A tryptophan on a β-strand was the most distinctive residue of the site, which also held phenylalanines, prolines and acidic side chains. The target was an aldehyde-activating protein from Sinorhizobium, and its partner a 94-residue minibinder. All structures and binding effects described here were computed, and none was measured.

Target sequence: MVMIAGGCLCGAVRYECEGDPDCSLVCYCRDCQRASGSGHVPAMSMPRERVTISGETRSYAAPGGSGKMTVRHFCPTCGSLLFSTPEVIPDFVNIYAGTLDDPSVFKPTWSFFRHSRAPWDRVPDDLPELPVST

Starting binder: KKFRFKDLNGEMKTMTAEELLEFFEDNDFDKDEIVKLFISMMEEQLRERGFSDEEIEERLKSMRKRLRKMLKKYSKKNLSRIIRLIIYILFFAQ

In silico complex, binder last:
């Protein structure tokens, strides 16, 4: 059985995921840029029932592309942005790949919002874009 | 938001995300049918964005391969979960 683990910078918040993610994505949207302080957010989508979280997080809710809220969860001690939970599909948790103990388990399949990409940021040649609306 | 696509009979459809969820739930599509329907949605989106025929063909080839690989892991019983995730990505991304 595959177990994927990670957590925040200070170790106060940890997660364990049972099994492989349903999808692994790289988002270039402006909300992801602002929320992370990076040019993009790599994330893997896990069924919520397969994710166990230890420690306390705080969260911030903002409207996403649908107008429904996306809740981003972070460690209140060190500020690490760990995962998001979109209101429109509440049975999924989007784990932010930068918080994985072993980053090499993250194998992205899709990118999206590439038109919002900063000019200094790059997209790997082998990472196709999903043609989503903006 | 709505996506245009050809159904399995070749008829053009236009559906919201909620209509698509019902469409997939009301029909017992197999994996090849699911891939065909999603690829048609992606093709229409690429055409609306002004991509050339060559660019569309190249992108769809890659998308089809990745969709087939993704769905291969799922039993028929679990397909609804991955279908909902794909619809979420296409319509609500974040």
């Amino acid at each position: 059985m595959v177990m994927i683990a990670g957590g925040c910078l200070c170790g106060a918040v940890r997660y364990e995921c049972e099994g492989d993610p349903d999808c692994s994505l790289v988002c270039y949207c402006r909300d992801c840029q602002r929320a992370s302080g990076s040019g993009h957010v790599p994330a893997m989508s896990m069924p919520r029932e397969r994710v166990t979280i230890s420690g306390e997080t705080r969260s911030y809710a903002a409207p996403g592309g649908s107008g429904k809220m996306t809740v981003r969860h972070f460690c209140p001690t060190c500020g690490s942005l760990l995962f998001s939970t979109p209101e429109v599909i509440p049975d999924f948790v989007n784990i932010y790949a930068g918080t994985l103990d072993d980053p090499s388990v993250f194998k992205p399949t899709w990118s999206f919002f590439r038109h919002s990409r900063a000019p200094w940021d790059r997209v790997p040649d082998d990472l196709p874009e999903l043609p989503v609306s903006t | 938001k709505k996506f245009r696509f050809k159904d399995l009979n070749g008829e053009m459809k236009t559906m919201t995300a909620e209509e698509l969820l019902e469409f997939f739930e009301d029909n017992d599509f197999d994996k090849d049918e699911i891939v065909k329907l999603f690829i048609s949605m992606m093709e229409e989106q690429l055409r609306e964005r002004g991509f050339s025929d060559e660019e569309i063909e190249e992108r769809l080839k890659s998308m089809r391969k990745r969709l087939r690989k993704m769905l291969k892991k799922y039993s028929k019983k679990n397909l609804s979960r991955i279908i909902r995730l794909i619809i979420y990505i296409l319509f609500f991304a974040q």

In the starting model, the binder's second helix lay against target Pro131 and its third against target Trp110. Its fourth covered a largely nonpolar patch that included target Cys23, Phe92 and Phe112, while binder Tyr74 and Arg81 met target Asp22. Each design was compared with the incumbent, the best design up to that point.

Phenylalanine in place of binder Leu90 left predicted binding about the same. The leucine had only grazed target Val132 and Ser133, whereas the ring reached target Cys23, Trp110 and Leu130. Neighbouring binder residues lost some packing, which may have cancelled the gain, and the starting design remained the incumbent.

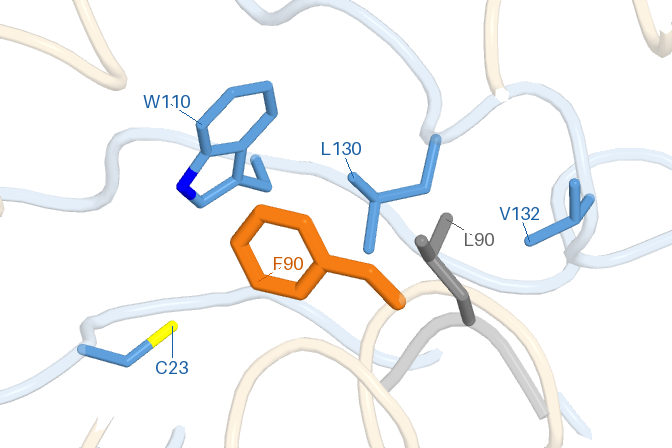
Phenylalanine in place of binder Leu90 near target Cys23, Trp110, Leu130 and Val132, with the old side chain gray, the new one orange and target residues blue. Each close-up shows one of several predicted models, with close polar atoms joined by dashes; a bond that most other predictions lack is treated as absent in the text.

With lysine in place of binder Met63 and asparagine in place of Tyr74, the design was less likely to bind, by the model. No reliable pose emerged. The methionine had rested on target Pro131, and the tyrosine had packed against and hydrogen-bonded to target Asp22. Either a charge at a nonpolar contact or a shortened reach toward the aspartate could have been responsible.

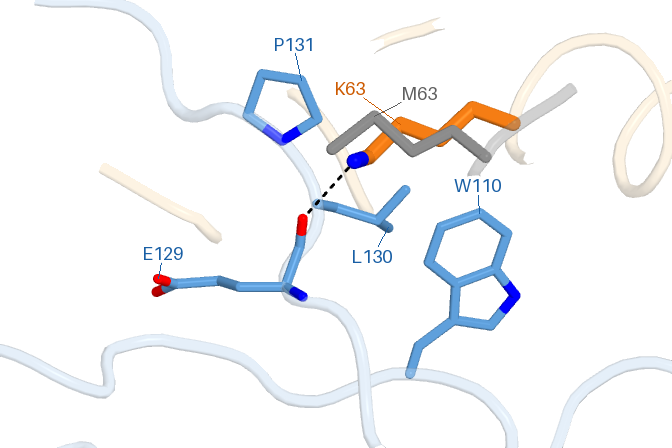
Lysine in place of binder Met63, with target Trp110, Glu129, Leu130 and Pro131.

Glutamate in place of binder Arg49, together with proline in place of Arg81, improved predicted binding. Glu49 gave up a salt bridge to target Glu129 and made little contact. Arg81 had paired with target Asp22 but sat close to the like charge of target Arg50; the proline packed on target Asp91 and Phe92, and binder Lys73 now formed the salt bridge to Asp22. Relief of repulsion may have helped, though neither mutation was tested alone. Both were carried forward.

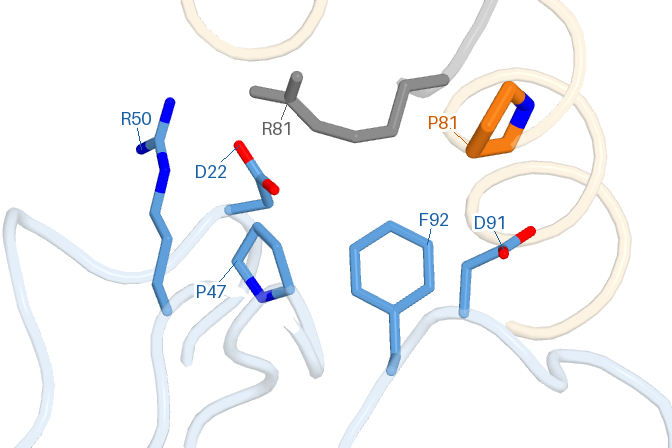
Proline in place of binder Arg81, with target Asp22, Pro47, Arg50, Asp91 and Phe92.

The calculation strongly disfavored a design with threonine in place of binder Gln45, aspartate in place of Arg66 and phenylalanine in place of Ile89. The glutamine and arginine had hydrogen-bonded to the target backbone at Val132 and Thr109, respectively, and the isoleucine had touched target Cys23, Phe112 and Leu130. With no dependable pose, the three effects could not be separated.

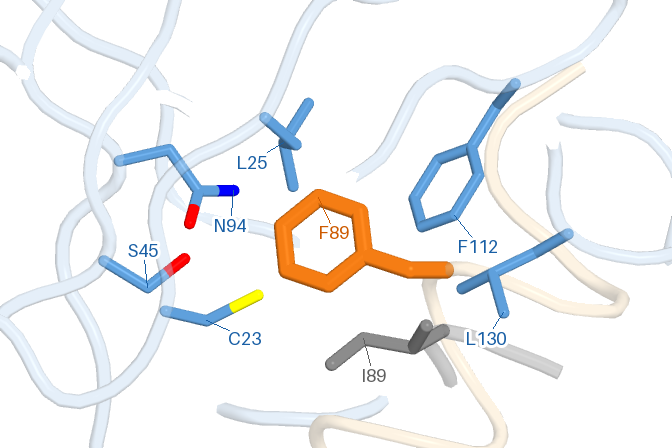
Phenylalanine in place of binder Ile89, with target Cys23, Leu25, Phe112 and Leu130.

Histidine in place of binder Met70 sharply reduced predicted binding and left the pose uncertain. In the incumbent, the methionine only brushed target Asp22, so its contacts did not explain so large an effect. A rigid, polar ring may have fitted poorly where a flexible, nonpolar chain had been.

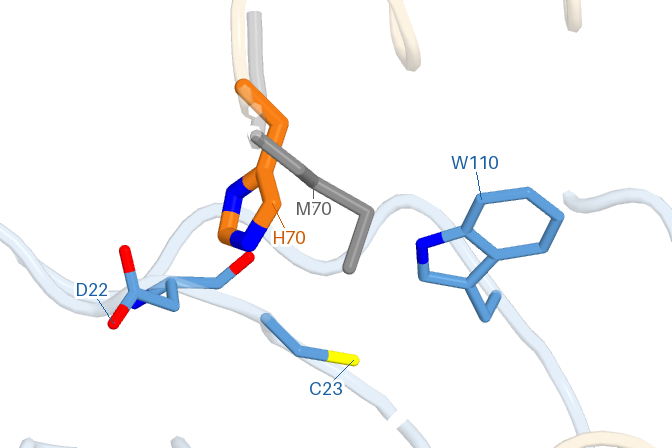
Histidine in place of binder Met70, laid onto the earlier design's pose, with target Asp22, Cys23 and Trp110.

For phenylalanine in place of binder Met63 and methionine in place of Leu90, predicted binding was essentially unchanged. The ring packed on target Trp110 as Met63 had, while Met90 made only slight contact with target Leu130, on which the leucine had rested. Both positions seemed to tolerate other nonpolar side chains, and the incumbent stayed.

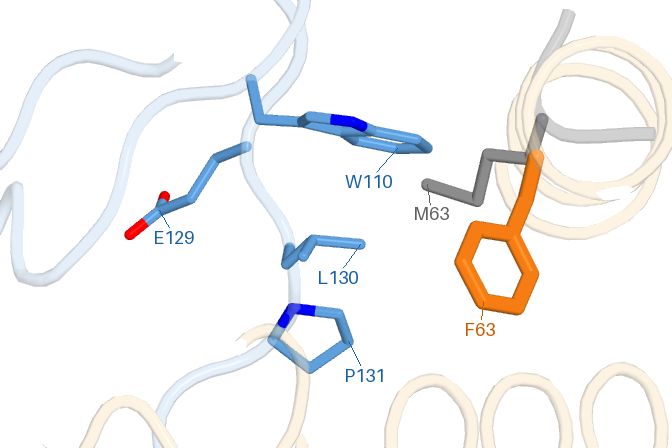
Phenylalanine in place of binder Met63, with target Trp110, Glu129, Leu130 and Pro131.

Phenylalanine in place of binder Tyr74 made the design far less likely to bind, by the model, and no trustworthy pose was found. This mutation kept the ring and removed only the hydroxyl. A phenol is a good hydrogen-bond donor to a carboxylate, so the bond to target Asp22 probably anchored this loop. Its loss could also account for the earlier result with asparagine.

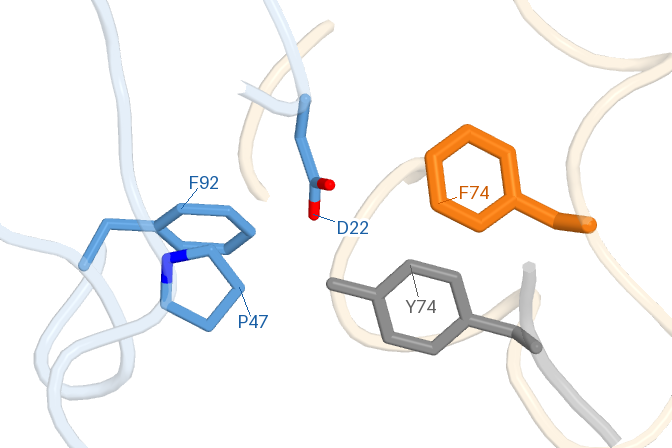
Phenylalanine in place of binder Tyr74, with target Asp22, Pro47 and Phe92.

On its own, phenylalanine in place of binder Ile89 was strongly disfavored by the calculation. The ring kept target Cys23 and Phe112 and exchanged Leu130 for Leu25. Along the same helix, however, binder Ile82 and Leu85 came off target Asp22, and binder Tyr88 lost its hydrogen bond to target Asn94. The bulkier side chain apparently disturbed the seating of the helix.

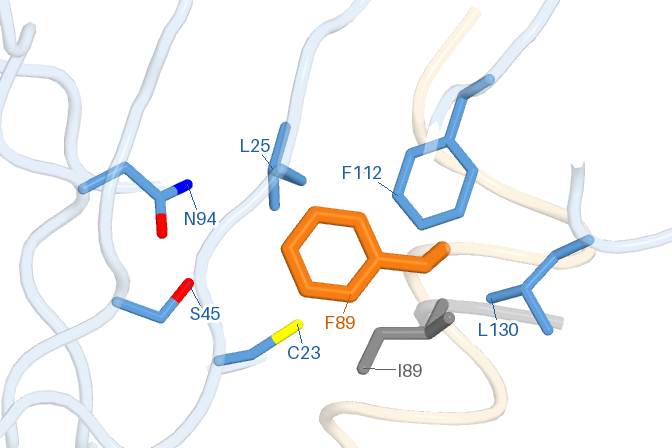
Phenylalanine in place of binder Ile89, with target Cys23, Leu25, Asn94, Phe112 and Leu130.

Predicted binding fell steeply with phenylalanine in place of binder Met42, leucine in place of Lys73 and phenylalanine in place of Tyr74. The model could not place this design with confidence. Met42 had packed on target Pro131, and Lys73 had bonded to the target backbone at Asp20 and Pro21 besides pairing with Asp22. Losing the tyrosine hydroxyl had already been enough for such a fall, so the other mutations could not be judged.

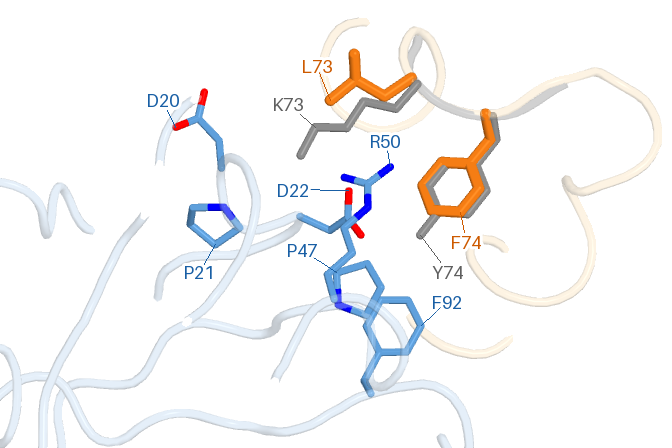
Leucine in place of binder Lys73 and phenylalanine in place of Tyr74, laid onto the earlier design's pose, with target Asp20, Pro21, Asp22 and Arg50.

Leucine in place of binder Ile89 reduced predicted binding. It touched the same target residues, Cys23, Phe112 and Leu130, yet binder Leu85 again lost contact with target Asp22. Since the two isomers differ only in branching, shape seemed to matter here as well as size.

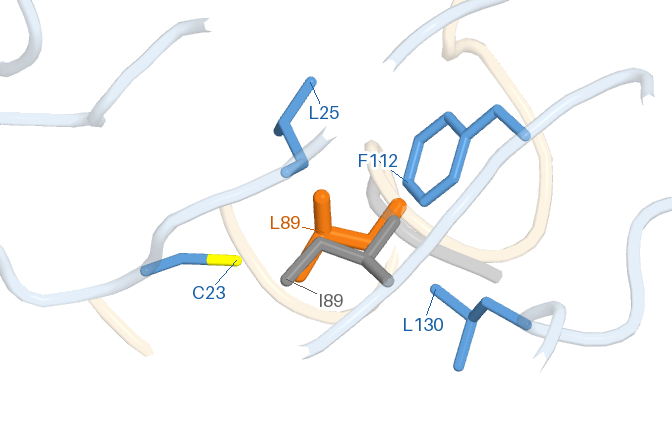
Leucine in place of binder Ile89, with target Cys23, Leu25, Phe112 and Leu130.

A design with alanine in place of binder Ser75 was less likely to bind, by the model. Neither residue made steady contact with the target, so the interface offered no explanation. The serine may have helped to shape the loop carrying binder Lys73 and Tyr74.

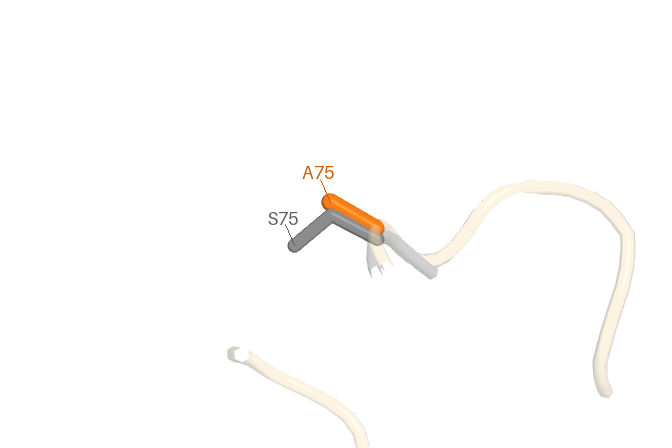
Alanine in place of binder Ser75, with no target residue close enough to be drawn.

Histidine in place of binder Met70, combined with glycine in place of binder Phe92, greatly reduced predicted binding. No convincing pose was obtained. The phenylalanine had lain against target Ser66, but the histidine alone had caused a similar drop, so the result said little about the glycine.

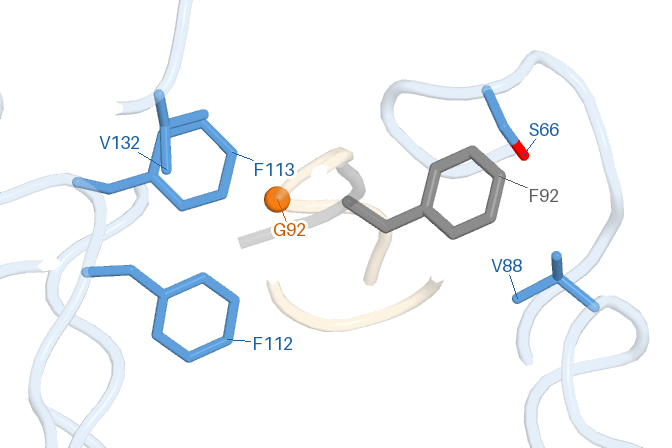
Glycine in place of binder Phe92, with target Ser66, Val88, Phe112 and Phe113.

By itself, glycine in place of binder Phe92 was favored by the calculation. The contact with target Ser66 disappeared and the pose shifted. Binder Arg84 gained a hydrogen bond to the backbone of target Val88 and packing on target Pro90, and binder Lys1 bonded to the backbone of target Val132, although binder Tyr88 lost some packing. Removing the ring, or freeing the backbone, may have let the binder settle differently. This design became the incumbent.

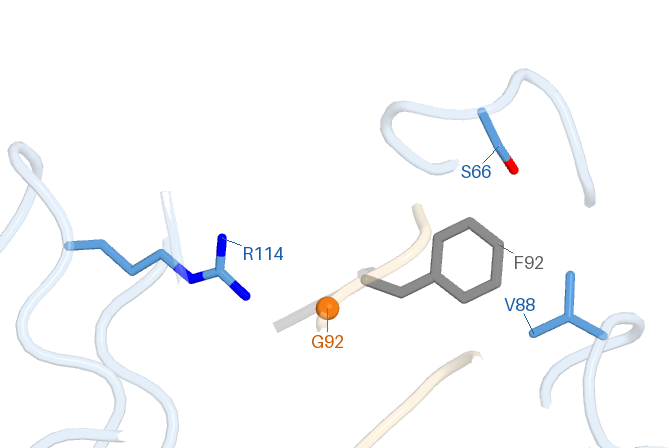
Glycine in place of binder Phe92, with target Ser66, Val88 and Arg114.

Leucine in place of binder Arg66, valine in place of Ile82 and glutamate in place of Gln94 together made binding much less likely, by the model. Leu66 kept target Trp110 but lost target Thr109, and the shorter Val82 no longer reached target Asp22. Glu94 traded a backbone hydrogen bond with target Ser66 for a salt bridge to target Arg72 and a hydrogen bond to target Asn94. The new bonds evidently did not compensate, though no single mutation could be blamed.

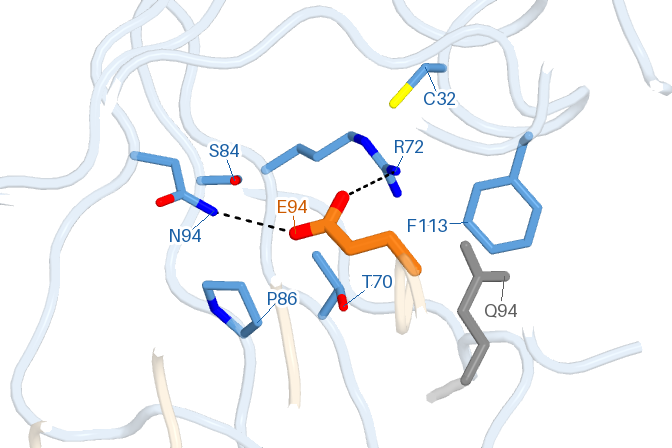
Glutamate in place of binder Gln94, the old binder laid onto the new pose, with target Arg72, Asn94 and Phe113.

Predicted binding improved with phenylalanine in place of binder Met63, asparagine in place of Arg66 and methionine in place of Leu90. Phe63 and Asn66 both packed on target Trp110, while the hydrogen bond to target Thr109 was lost and Met90 left Trp110 to graze target Pro131. Binder Tyr88 regained target Pro86, Ile89 and Asn94. The mutations at 63 and 90 had been neutral as a pair, which pointed toward the asparagine, but that comparison predated Gly92. All three were kept.

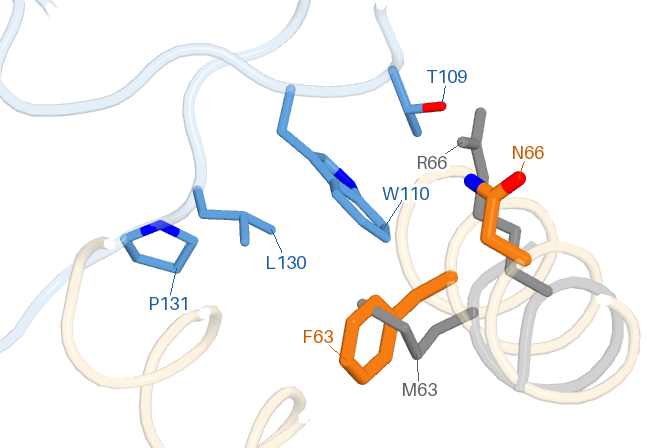
Asparagine in place of binder Arg66 and phenylalanine in place of Met63, with target Thr109, Trp110, Leu130 and Pro131.

Arginine in place of binder Pro81, with phenylalanine in place of binder Ile89, was heavily disfavored by the calculation. The arginine formed a salt bridge to target Asp91 but lacked the proline's contact with target Phe92. The new ring left target Cys23, Trp110 and Phe112 for Leu25, Ile89 and Asn94, and binder Leu85 and Tyr88 lost packing. Given its earlier effect alone, the phenylalanine was the likelier cause.

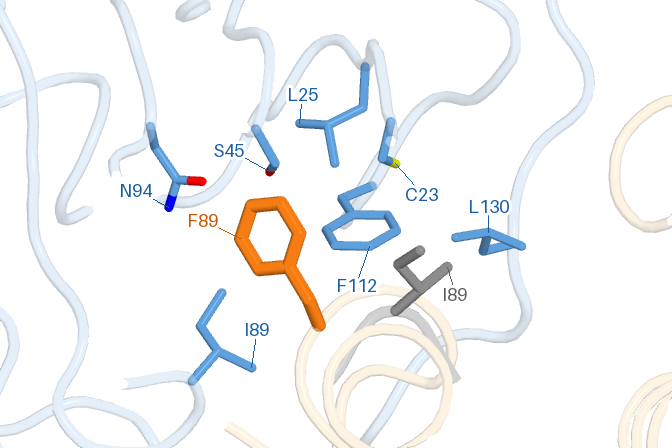
Phenylalanine in place of binder Ile89, with target Cys23, Leu25, Ile89, Asn94 and Phe112.

The best design overall therefore carried Glu49, Phe63, Asn66, Pro81, Met90 and Gly92. It was far more likely to bind than the starting design, by the model, and its interface was predicted with confidence.

Final binder: KKFRFKDLNGEMKTMTAEELLEFFEDNDFDKDEIVKLFISMMEEQLREEGFSDEEIEERLKSFRKNLRKMLKKYSKKNLSPIIRLIIYIMFGAQ

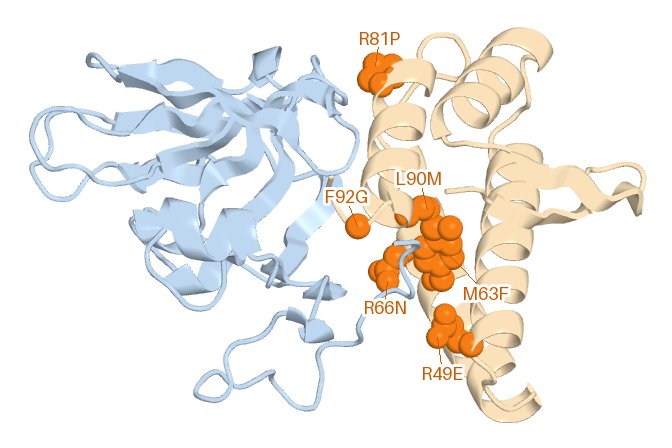
The whole final complex, with the target pale blue, the binder pale orange and the side chains that differ from the start as orange spheres.

The predictions favored a binder that met target Asp22 with polar partners: the hydroxyl of Tyr74 above all, accompanied by Lys73. On the binder's fourth helix, they favored isoleucine at 89 against target Cys23, Trp110 and Phe112, with Leu85 filling the adjacent nonpolar patch and Tyr88 packing beside it and bonding to target Asn94. Binder Met42, Gln45 and Leu46 covered target Pro131, and either methionine or phenylalanine at binder position 63 suited target Trp110. Glycine was preferred to phenylalanine at binder position 92, whereas Glu49, Asn66 and Pro81 were favored only in combinations.

The mutations to avoid, by the same predictions, were removal of the binder's Tyr74 hydroxyl, phenylalanine or leucine at 89, histidine at 70 and alanine at 75. Added bulk or a new salt bridge did not in itself improve predicted binding, and the favored design was one that kept its bonds to target Asp22 and its fourth helix closely seated.